# Fitting a minibinder to a bacterial MGMT family protein

An arginine sits on a helix at the heart of this site, with a methionine, a histidine and tyrosines nearby. It belongs to our target, a bacterial MGMT family protein, and we approach it with a helical minibinder of 69 residues.

Target: MPASPFYQRIRAQVLQLTQAVPQGRLCTYQSIGRHLDVMPRHVAYILSRLNDHEKVLVPWHRVVPADGRLGAGKQHPDGRTQADLLLSEGITVCEGRIPSAFPQVFIEAEHLPSGLPKQTRPDDAPRSTPKRSQPRQR

Starting binder: SRRERIEAELARLDREGDALERIYQRLGEKYRPNWDPYDVGDSPEVREIIALLRAMEAVQQEYDRVAAQ

Co-folded model of the target and the binder:
């Protein structure tokens, strides 16, 4: 059977990691990107493309840029902003930003209970398995 | 036959997806030193990445549509 295309696989893994972010904690696009070996912009793009059903089920509001600045354009289907959702979870937001004084709310993707191992870069991986049995990840 | 046309179209979309993935990997290596900063601006670099991601999403959506036939 063909492997899932690269875009669809990364999308599923981003959602899986995001689902694992506990209430009251944050992860970053960068941390997820490092964990999956993809660009942080790719993670942000995927989370910006959620439909309304996914926005209700996936805690996208718990994933923020590394500098803590919240984007202005994304809302829960009920109209609450990302800042509204974070404040409701007890996370401090000041003038659209997570203050640098509260680094303890951040959790690295490798510590999330997601079941997804950290991905090895293709150039760093040893050539220990034949490509016949495992085509490039898609 | 219909089955052969569907399989040929899926193979074409796979090749297109592979080509986009290679461009993605090259851009990822090019921008790796600057992956940390979130850039909310309208830079040519951000536009290039977004355009690539849109193309990859579109190929995936077409692949899914054809595969469901």
């Amino acid at each position: 059977m063909p492997a899932s295309p690269f875009y669809q696989r990364i999308r599923a893994q981003v959602l899986q990691l995001t689902q694992a972010v506990p209430q009251g904690r944050l992860c970053t696009y960068q941390s997820i990107g490092r964990h999956l070996d993809v660009m942080p912009r790719h993670v942000a793009y995927i989370l910006s493309r959620l439909n309304d059903h996914e926005k209700v089920l996936v805690p996208w509001h718990r994933v923020v840029p590394a500098d803590g600045r919240l984007g202005a354009g994304k809302q829960h289907p009920d109209g609450r902003t990302q800042a509204d959702l974070l404040l409701s979870e007890g996370i401090t937001v000041c003038e659209g930003r997570i203050p640098s004084a509260f680094p303890q709310v951040f959790i690295e993707a490798e510590h999330l209970p997601s079941g997804l191992p950290k991905q090895t870069r293709p150039d760093d991986a040893p050539r220990s398995t034949p490509k016949r049995s495992q085509p490039r990840q898609r | 036959s219909r089955r052969e046309r569907i399989e040929a179209e899926l193979a074409r979309l796979d090749r297109e997806g592979d080509a986009l993935e290679r461009i993605y990997q090259r851009l990822g290596e090019k921008y790796r030193p600057n992956w940390d900063p979130y850039d909310v601006g309208d830079s040519p670099e951000v536009r290039e990445i977004i355009a690539l991601l849109r193309a990859m999403e579109a190929v995936q959506q077409e692949y899914d549509r054809v595969a469901a036939q």

Every structure here is computed, and every verdict on binding is a prediction from the modelled interface, not a measurement.

That arginine is the target's R41. At the start, the binder's third helix lies along it and the target's Y45, while the first helix meets the target's F6 and the short second helix reaches its P40. Each step mutates the binder and compares the result with the incumbent, the best design so far.

## 1. G17A and I50V

G17A with I50V ranks better and becomes the incumbent. On the third helix, the smaller valine keeps isoleucine's contact with the target's R41 and adds its Y45. Alanine makes no lasting contact, but may steady the first helix better than glycine. Either could account for the gain, which comes despite lost salt bridges to the target's R136 and R138.

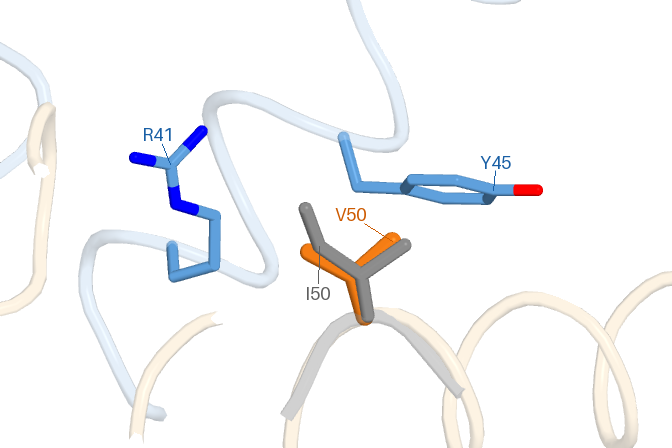
I50V beside the target's R41 and Y45, with the old side chain gray, the new one orange and target residues blue. The close-ups each come from a single predicted structure, whose polar contacts are dashed; the text goes by what most predictions agree on, which may be fewer bonds.

## 2. D39Y and R54W

With D39Y and R54W, the ranking stays about level, and the incumbent stands. Aspartate on the second helix touches the target's P40; tyrosine also reaches Y29, R41 and P65, and hydrogen-bonds to R41 through its backbone. Tryptophan, however, only grazes the target's Y45, where arginine packed. Gain and loss may cancel.

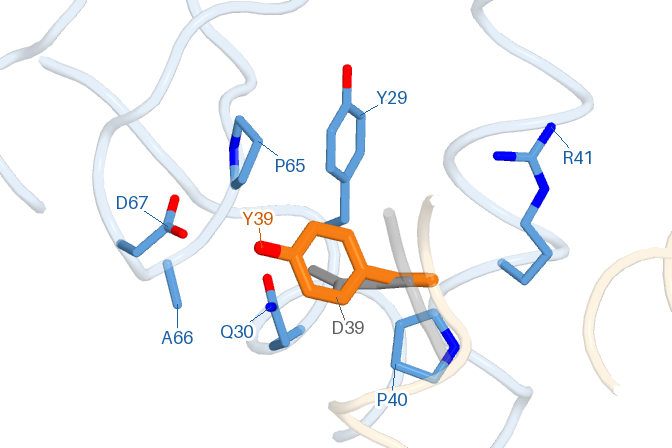
D39Y among the target's Y29, P40, R41 and P65.

## 3. D18A and D39A

D18A plus D39A is predicted to bind better, so we keep both. Position 18 has no stable partner before or after. Alanine 39 retains the target's P40, adds Q30 and makes the backbone hydrogen bond to R41, so that bond needs no large side chain. Elsewhere, the binder's A17 and Y63 pick up the target's N-terminus.

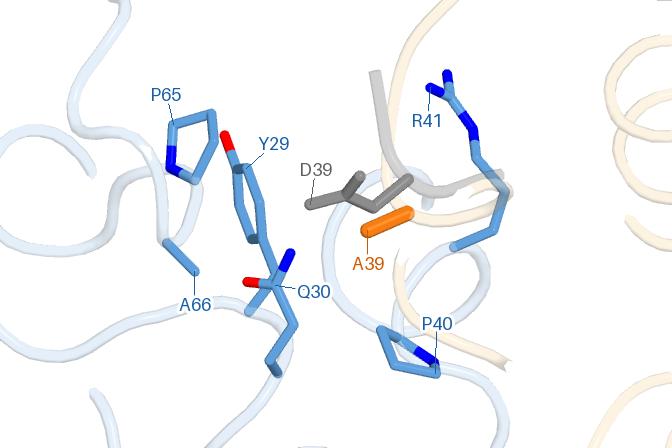
D39A near the target's Q30, P40 and R41.

## 4. I49L and R54F

I49L and R54F rank far worse, and we discard them. Leucine keeps the target's M39 but loses R41, and phenylalanine scarcely meets its Y45. The binder shifts, giving up the backbone bond at A39. Isoleucine's branching may matter, although two mutations share the blame.

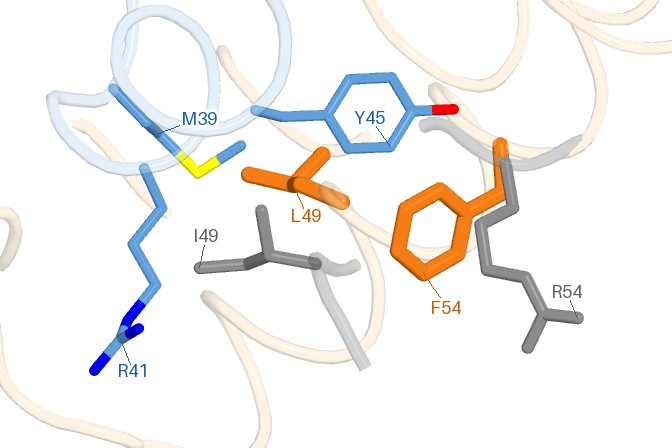
I49L and R54F with the target's M39, R41 and Y45.

## 5. L53I and E57Y

Predicted binding is worse for L53I with E57Y, leaving the incumbent in place. Isoleucine keeps the target's H42 and Y45 but lets go of R41. Glutamate 57 has a salt bridge to the target's R49 and a hydrogen bond to Y45. Tyrosine trades these for wider packing and hydrogen bonds to the target's H42 and Y7 backbone, apparently not enough to compensate.

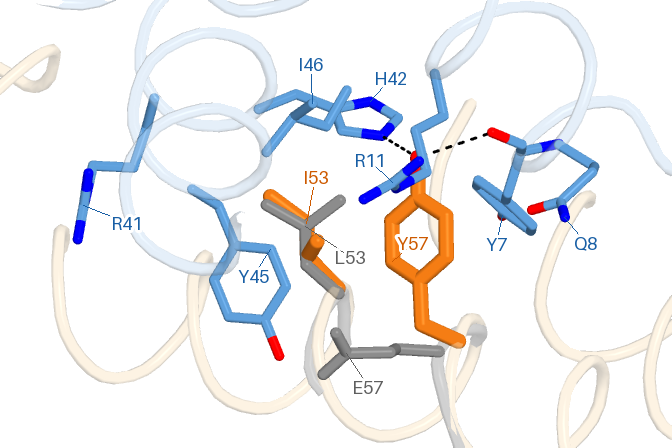
L53I and E57Y among the target's Y7, R41, H42 and Y45.

## 6. R32E and Y38G

The pair R32E and Y38G ranks far worse and is dropped. Arginine, on the first helix, forms a salt bridge with the target's D37; glutamate has the wrong charge for that and finds no steady partner. Position 38 only brushes the target's R41 either way, but glycine may loosen the second helix. The binder slips from its position.

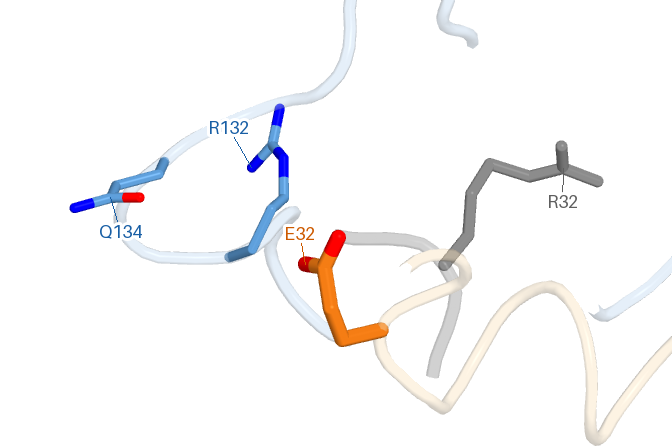
R32E in superimposed binders, with the target's R132 and Q134.

## 7. I49V and E57M

I49V with E57M is predicted to bind far worse, so neither stays. Valine preserves contact with the target's M39 and R41. Methionine still lies against the target's Y7 and R49, but loses the R49 salt bridge and the Y45 hydrogen bond. The missing carboxylate is the more visible suspect.

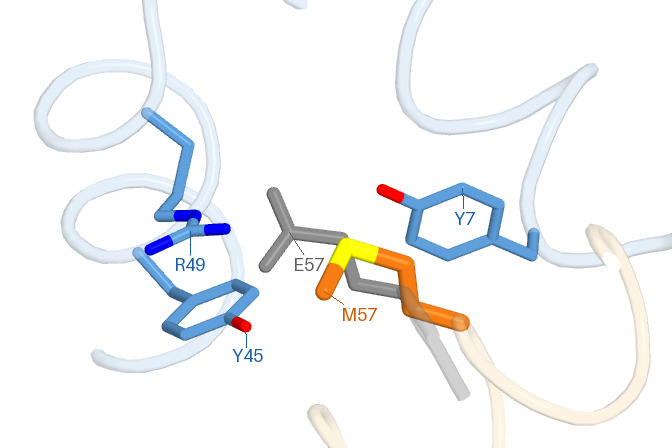
E57M beside the target's Y7, Y45 and R49.

## 8. L27F and G41E

L27F and G41E fall far below the incumbent. Neither new side chain holds the target, and the old residues contributed little directly, yet the binder docks differently. Contacts do not explain this; perhaps the binder's loop needs glycine's flexibility, or its first helix cannot accommodate phenylalanine.

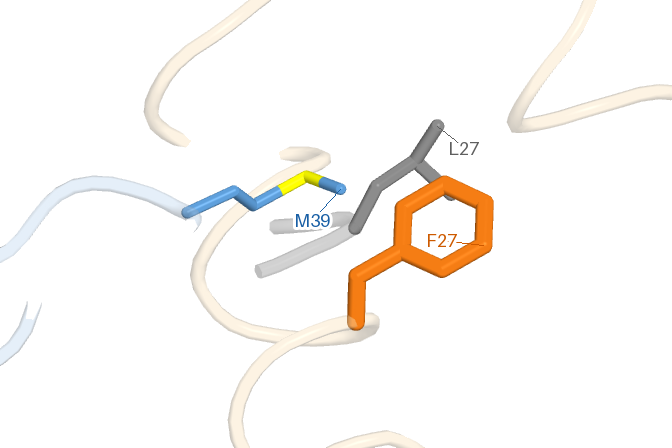
L27F in superimposed binders, near the target's M39.

## 9. Y24I and L27T

Y24I with L27T ranks far worse and is set aside. Tyrosine on the first helix does two jobs: it packs against the target's F6, M39 and H42, and hydrogen-bonds to H42 and the M39 backbone. Isoleucine does neither, a plausible reason why the binder moves. Position 27 remains without a steady contact.

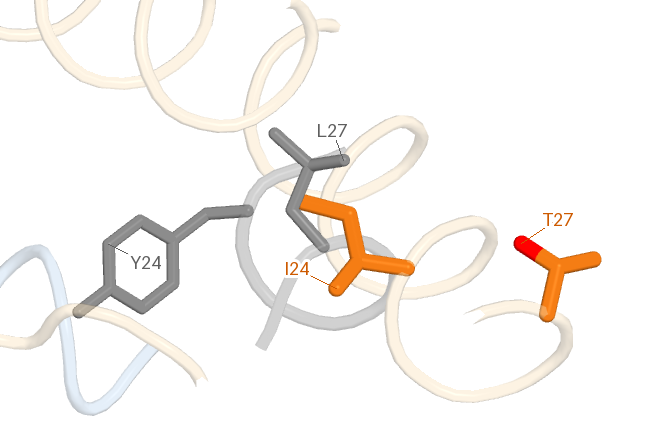
Y24I and L27T in superimposed binders, with no target residue close enough to draw.

## 10. E57D and Y63K

E57D and Y63K leave predicted binding about unchanged, and we stay with the incumbent. Though shorter, aspartate retains the salt bridge to the target's R49 and hydrogen-bonds to both Y45 and Y7. Lysine gives up tyrosine's hold on the target's first three residues. This suggests that the charge at 57 matters more than those terminal contacts.

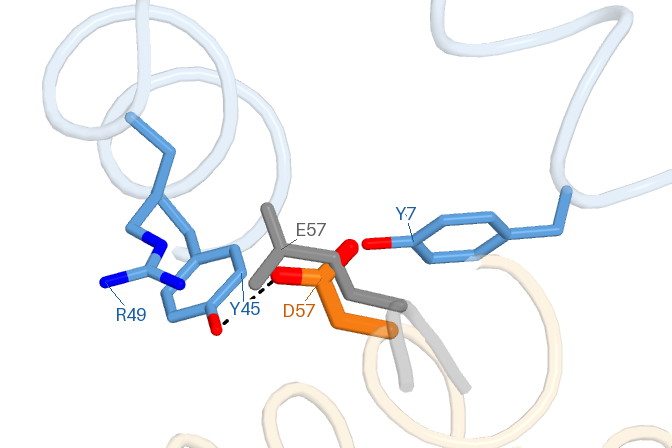
E57D with the target's Y7, Y45 and R49.

## 11. E21R and Y38L

E21R with Y38L ranks better, giving us a new incumbent. The direct contacts hardly explain why. Arginine rests on the target's F6 as glutamate did, now near the like-charged R9, and leucine merely skims R41 as tyrosine did. One clue lies elsewhere: the binder's D14 gains hydrogen bonds to the backbone of the target's A3 and S4, as Y63 releases the first residues.

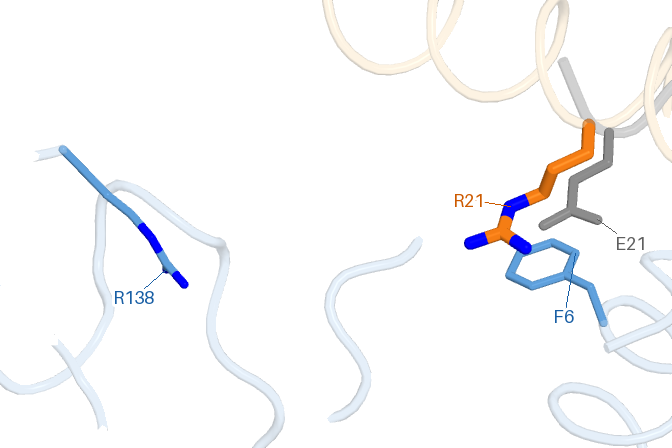
E21R with the target's F6 and R138.

## 12. L53S and R54F

L53S and R54F rank far worse, and the incumbent holds. Leucine covers the target's H42 and Y45, with arginine also against Y45. The variant has no reliable docking position, so we cannot read new contacts. Small, polar serine probably leaves those rings poorly covered.

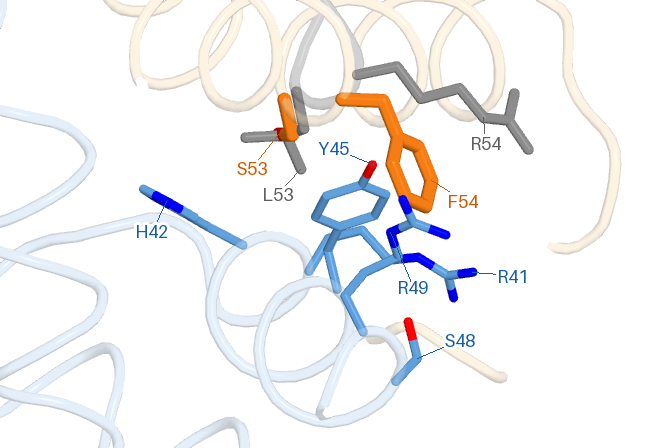
L53S and R54F overlaid on the incumbent, near the target's H42 and Y45.

## 13. E57F and Q60F

We get far worse predicted binding from E57F and Q60F, and keep neither. Again, no trustworthy complex emerges. Phenylalanine cannot reproduce glutamate's polar bonds to the target's Y45 and R49, and a second ring may fit poorly where glutamine lay against its Y7 and Q8.

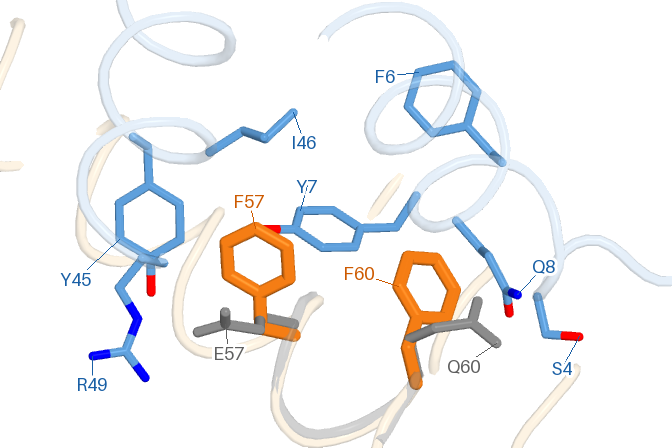
E57F and Q60F overlaid on the incumbent, near the target's Y7, Q8 and R49.

## 14. E57I and Y63G

E57I with Y63G also ranks far worse and is rejected. The binder cannot be placed with confidence. Tyrosine 63 touches only the target's S4, so losing the acid opposite its R49 seems the likelier cause, though glycine could also fray the third helix.

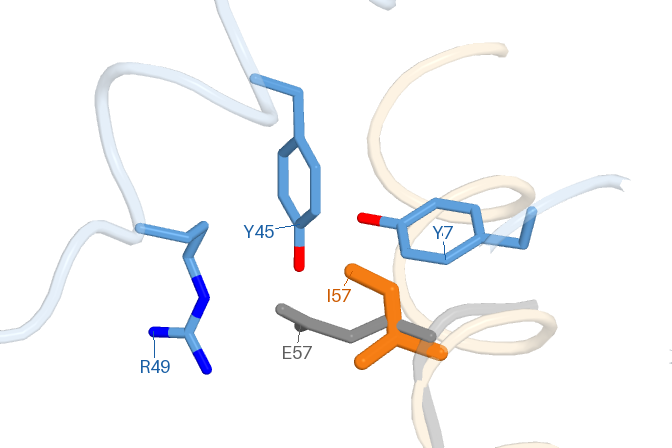
E57I overlaid on the incumbent, beside the target's Y7, Y45 and R49.

## 15. A39D and V40E

A39D and V40E are predicted to bind worse, so the incumbent remains. Aspartate keeps the target's P40 and the backbone bond to R41, and hydrogen-bonds to Q30. In the adjoining loop, glutamate loses valine's packing on the target's Y29 and P65 and approaches its D67. Repulsion between these acids probably contributes.

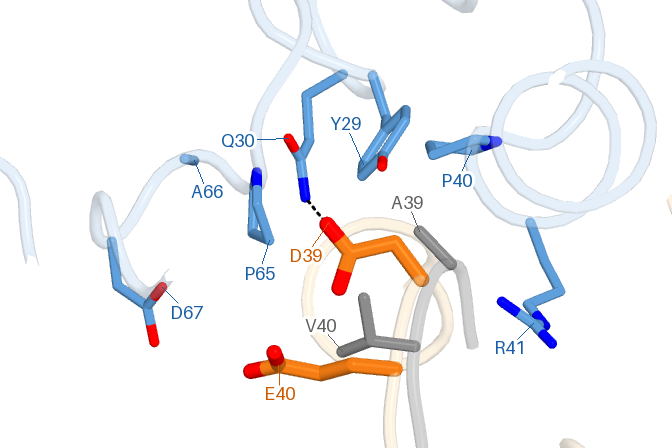
A39D and V40E near the target's Y29, Q30, P65 and D67.

## 16. A39G and I49A

A39G with I49A ranks far worse and goes no further. Glycine loses alanine's contacts, including the backbone bond to the target's R41. Alanine 49 barely reaches the target's M39, where isoleucine spanned M39 and R41. The binder shifts and its D36 loses the target's Q30 and R34, as though too little side chain remains to seat it.

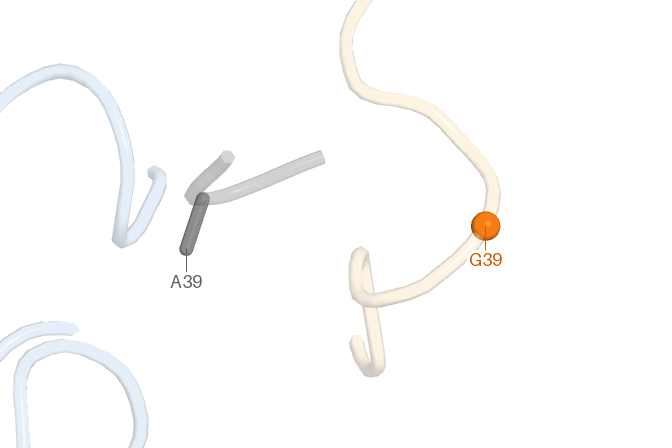
A39G in superimposed binders, with no target residue close enough to draw.

## 17. Y24I and D36T

Predicted binding drops far below the incumbent's with Y24I and D36T. The binder settles elsewhere, with isoleucine on the target's V56, away from tyrosine's old partners. Threonine loses aspartate's salt bridge to the target's R34 and its backbone bond to Q30. Both variants lacking the binder's Y24 move, suggesting that it anchors the complex.

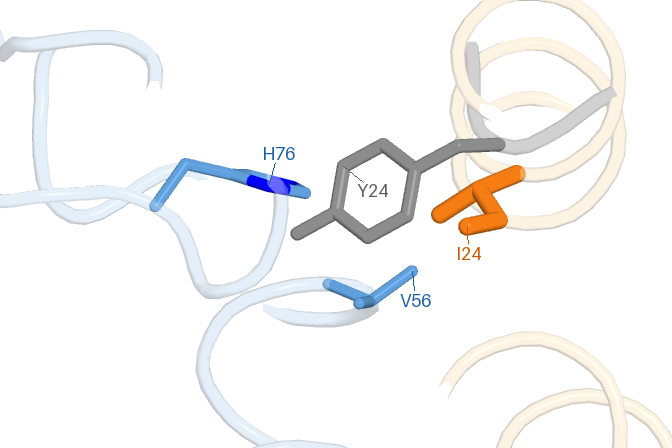
Y24I in superimposed binders, with the target's V56 and H76.

## 18. E29V and E57F

E29V with E57F ranks far worse and is not kept. These mutations remove the acids that pair with the target's R121 and R49, respectively, and no dependable arrangement is found. Losing both salt bridges plausibly explains it, though we cannot separate their effects.

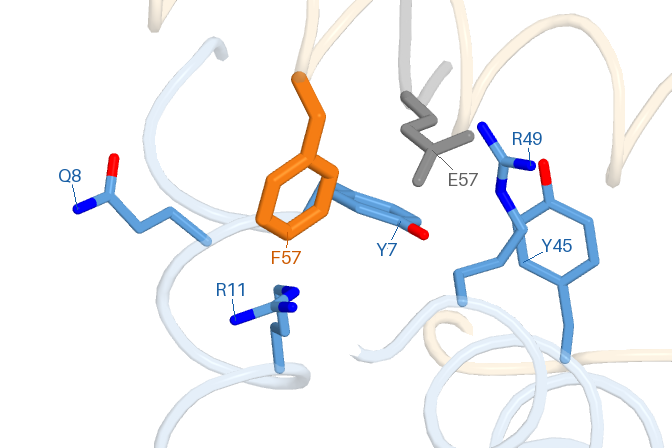
E57F overlaid on the incumbent, near the target's Y7, Y45 and R49.

## What this target wants

The best design comes from step 11 and carries G17A, D18A, E21R, Y38L, D39A and I50V. It ranks far better than the start, with a confidently predicted interface.

Final binder: SRRERIEAELARLDREAAALRRIYQRLGEKYRPNWDPLAVGDSPEVREIVALLRAMEAVQQEYDRVAAQ

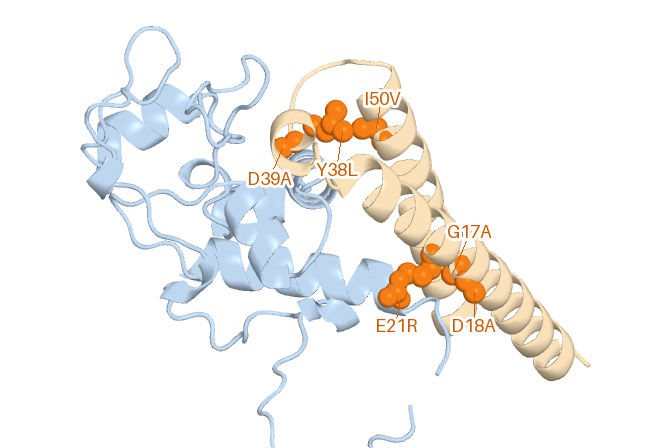
The final complex, with the target pale blue, the binder pale orange and the changed side chains as orange spheres.

Because mutations come in pairs, our reading of each position is an inference. The predictions favor tyrosine at binder position 24, both packing and hydrogen-bonding at the target's M39 and H42. They favor glutamate or aspartate at 57, facing the target's R49 and Y45. Between these anchors, they favor the aliphatic binder residues I49, V50 and L53 over the target's M39, R41, H42 and Y45.

Around that center, the preferred binder has alanine at 39, valine at 40 against the target's Y29 and P65, and an unchanged W35 along its residues 37 to 40. The binder's E29, R32 and D36 complement the target's R121, D37 and R34.

The predictions argue against hydrophobic replacements at 57, an acid at 40, reshaping 49 or 53, and glycine in the second helix. Extra aromatic bulk brings no predicted gain here; close-fitting side chains and matched charges fare best.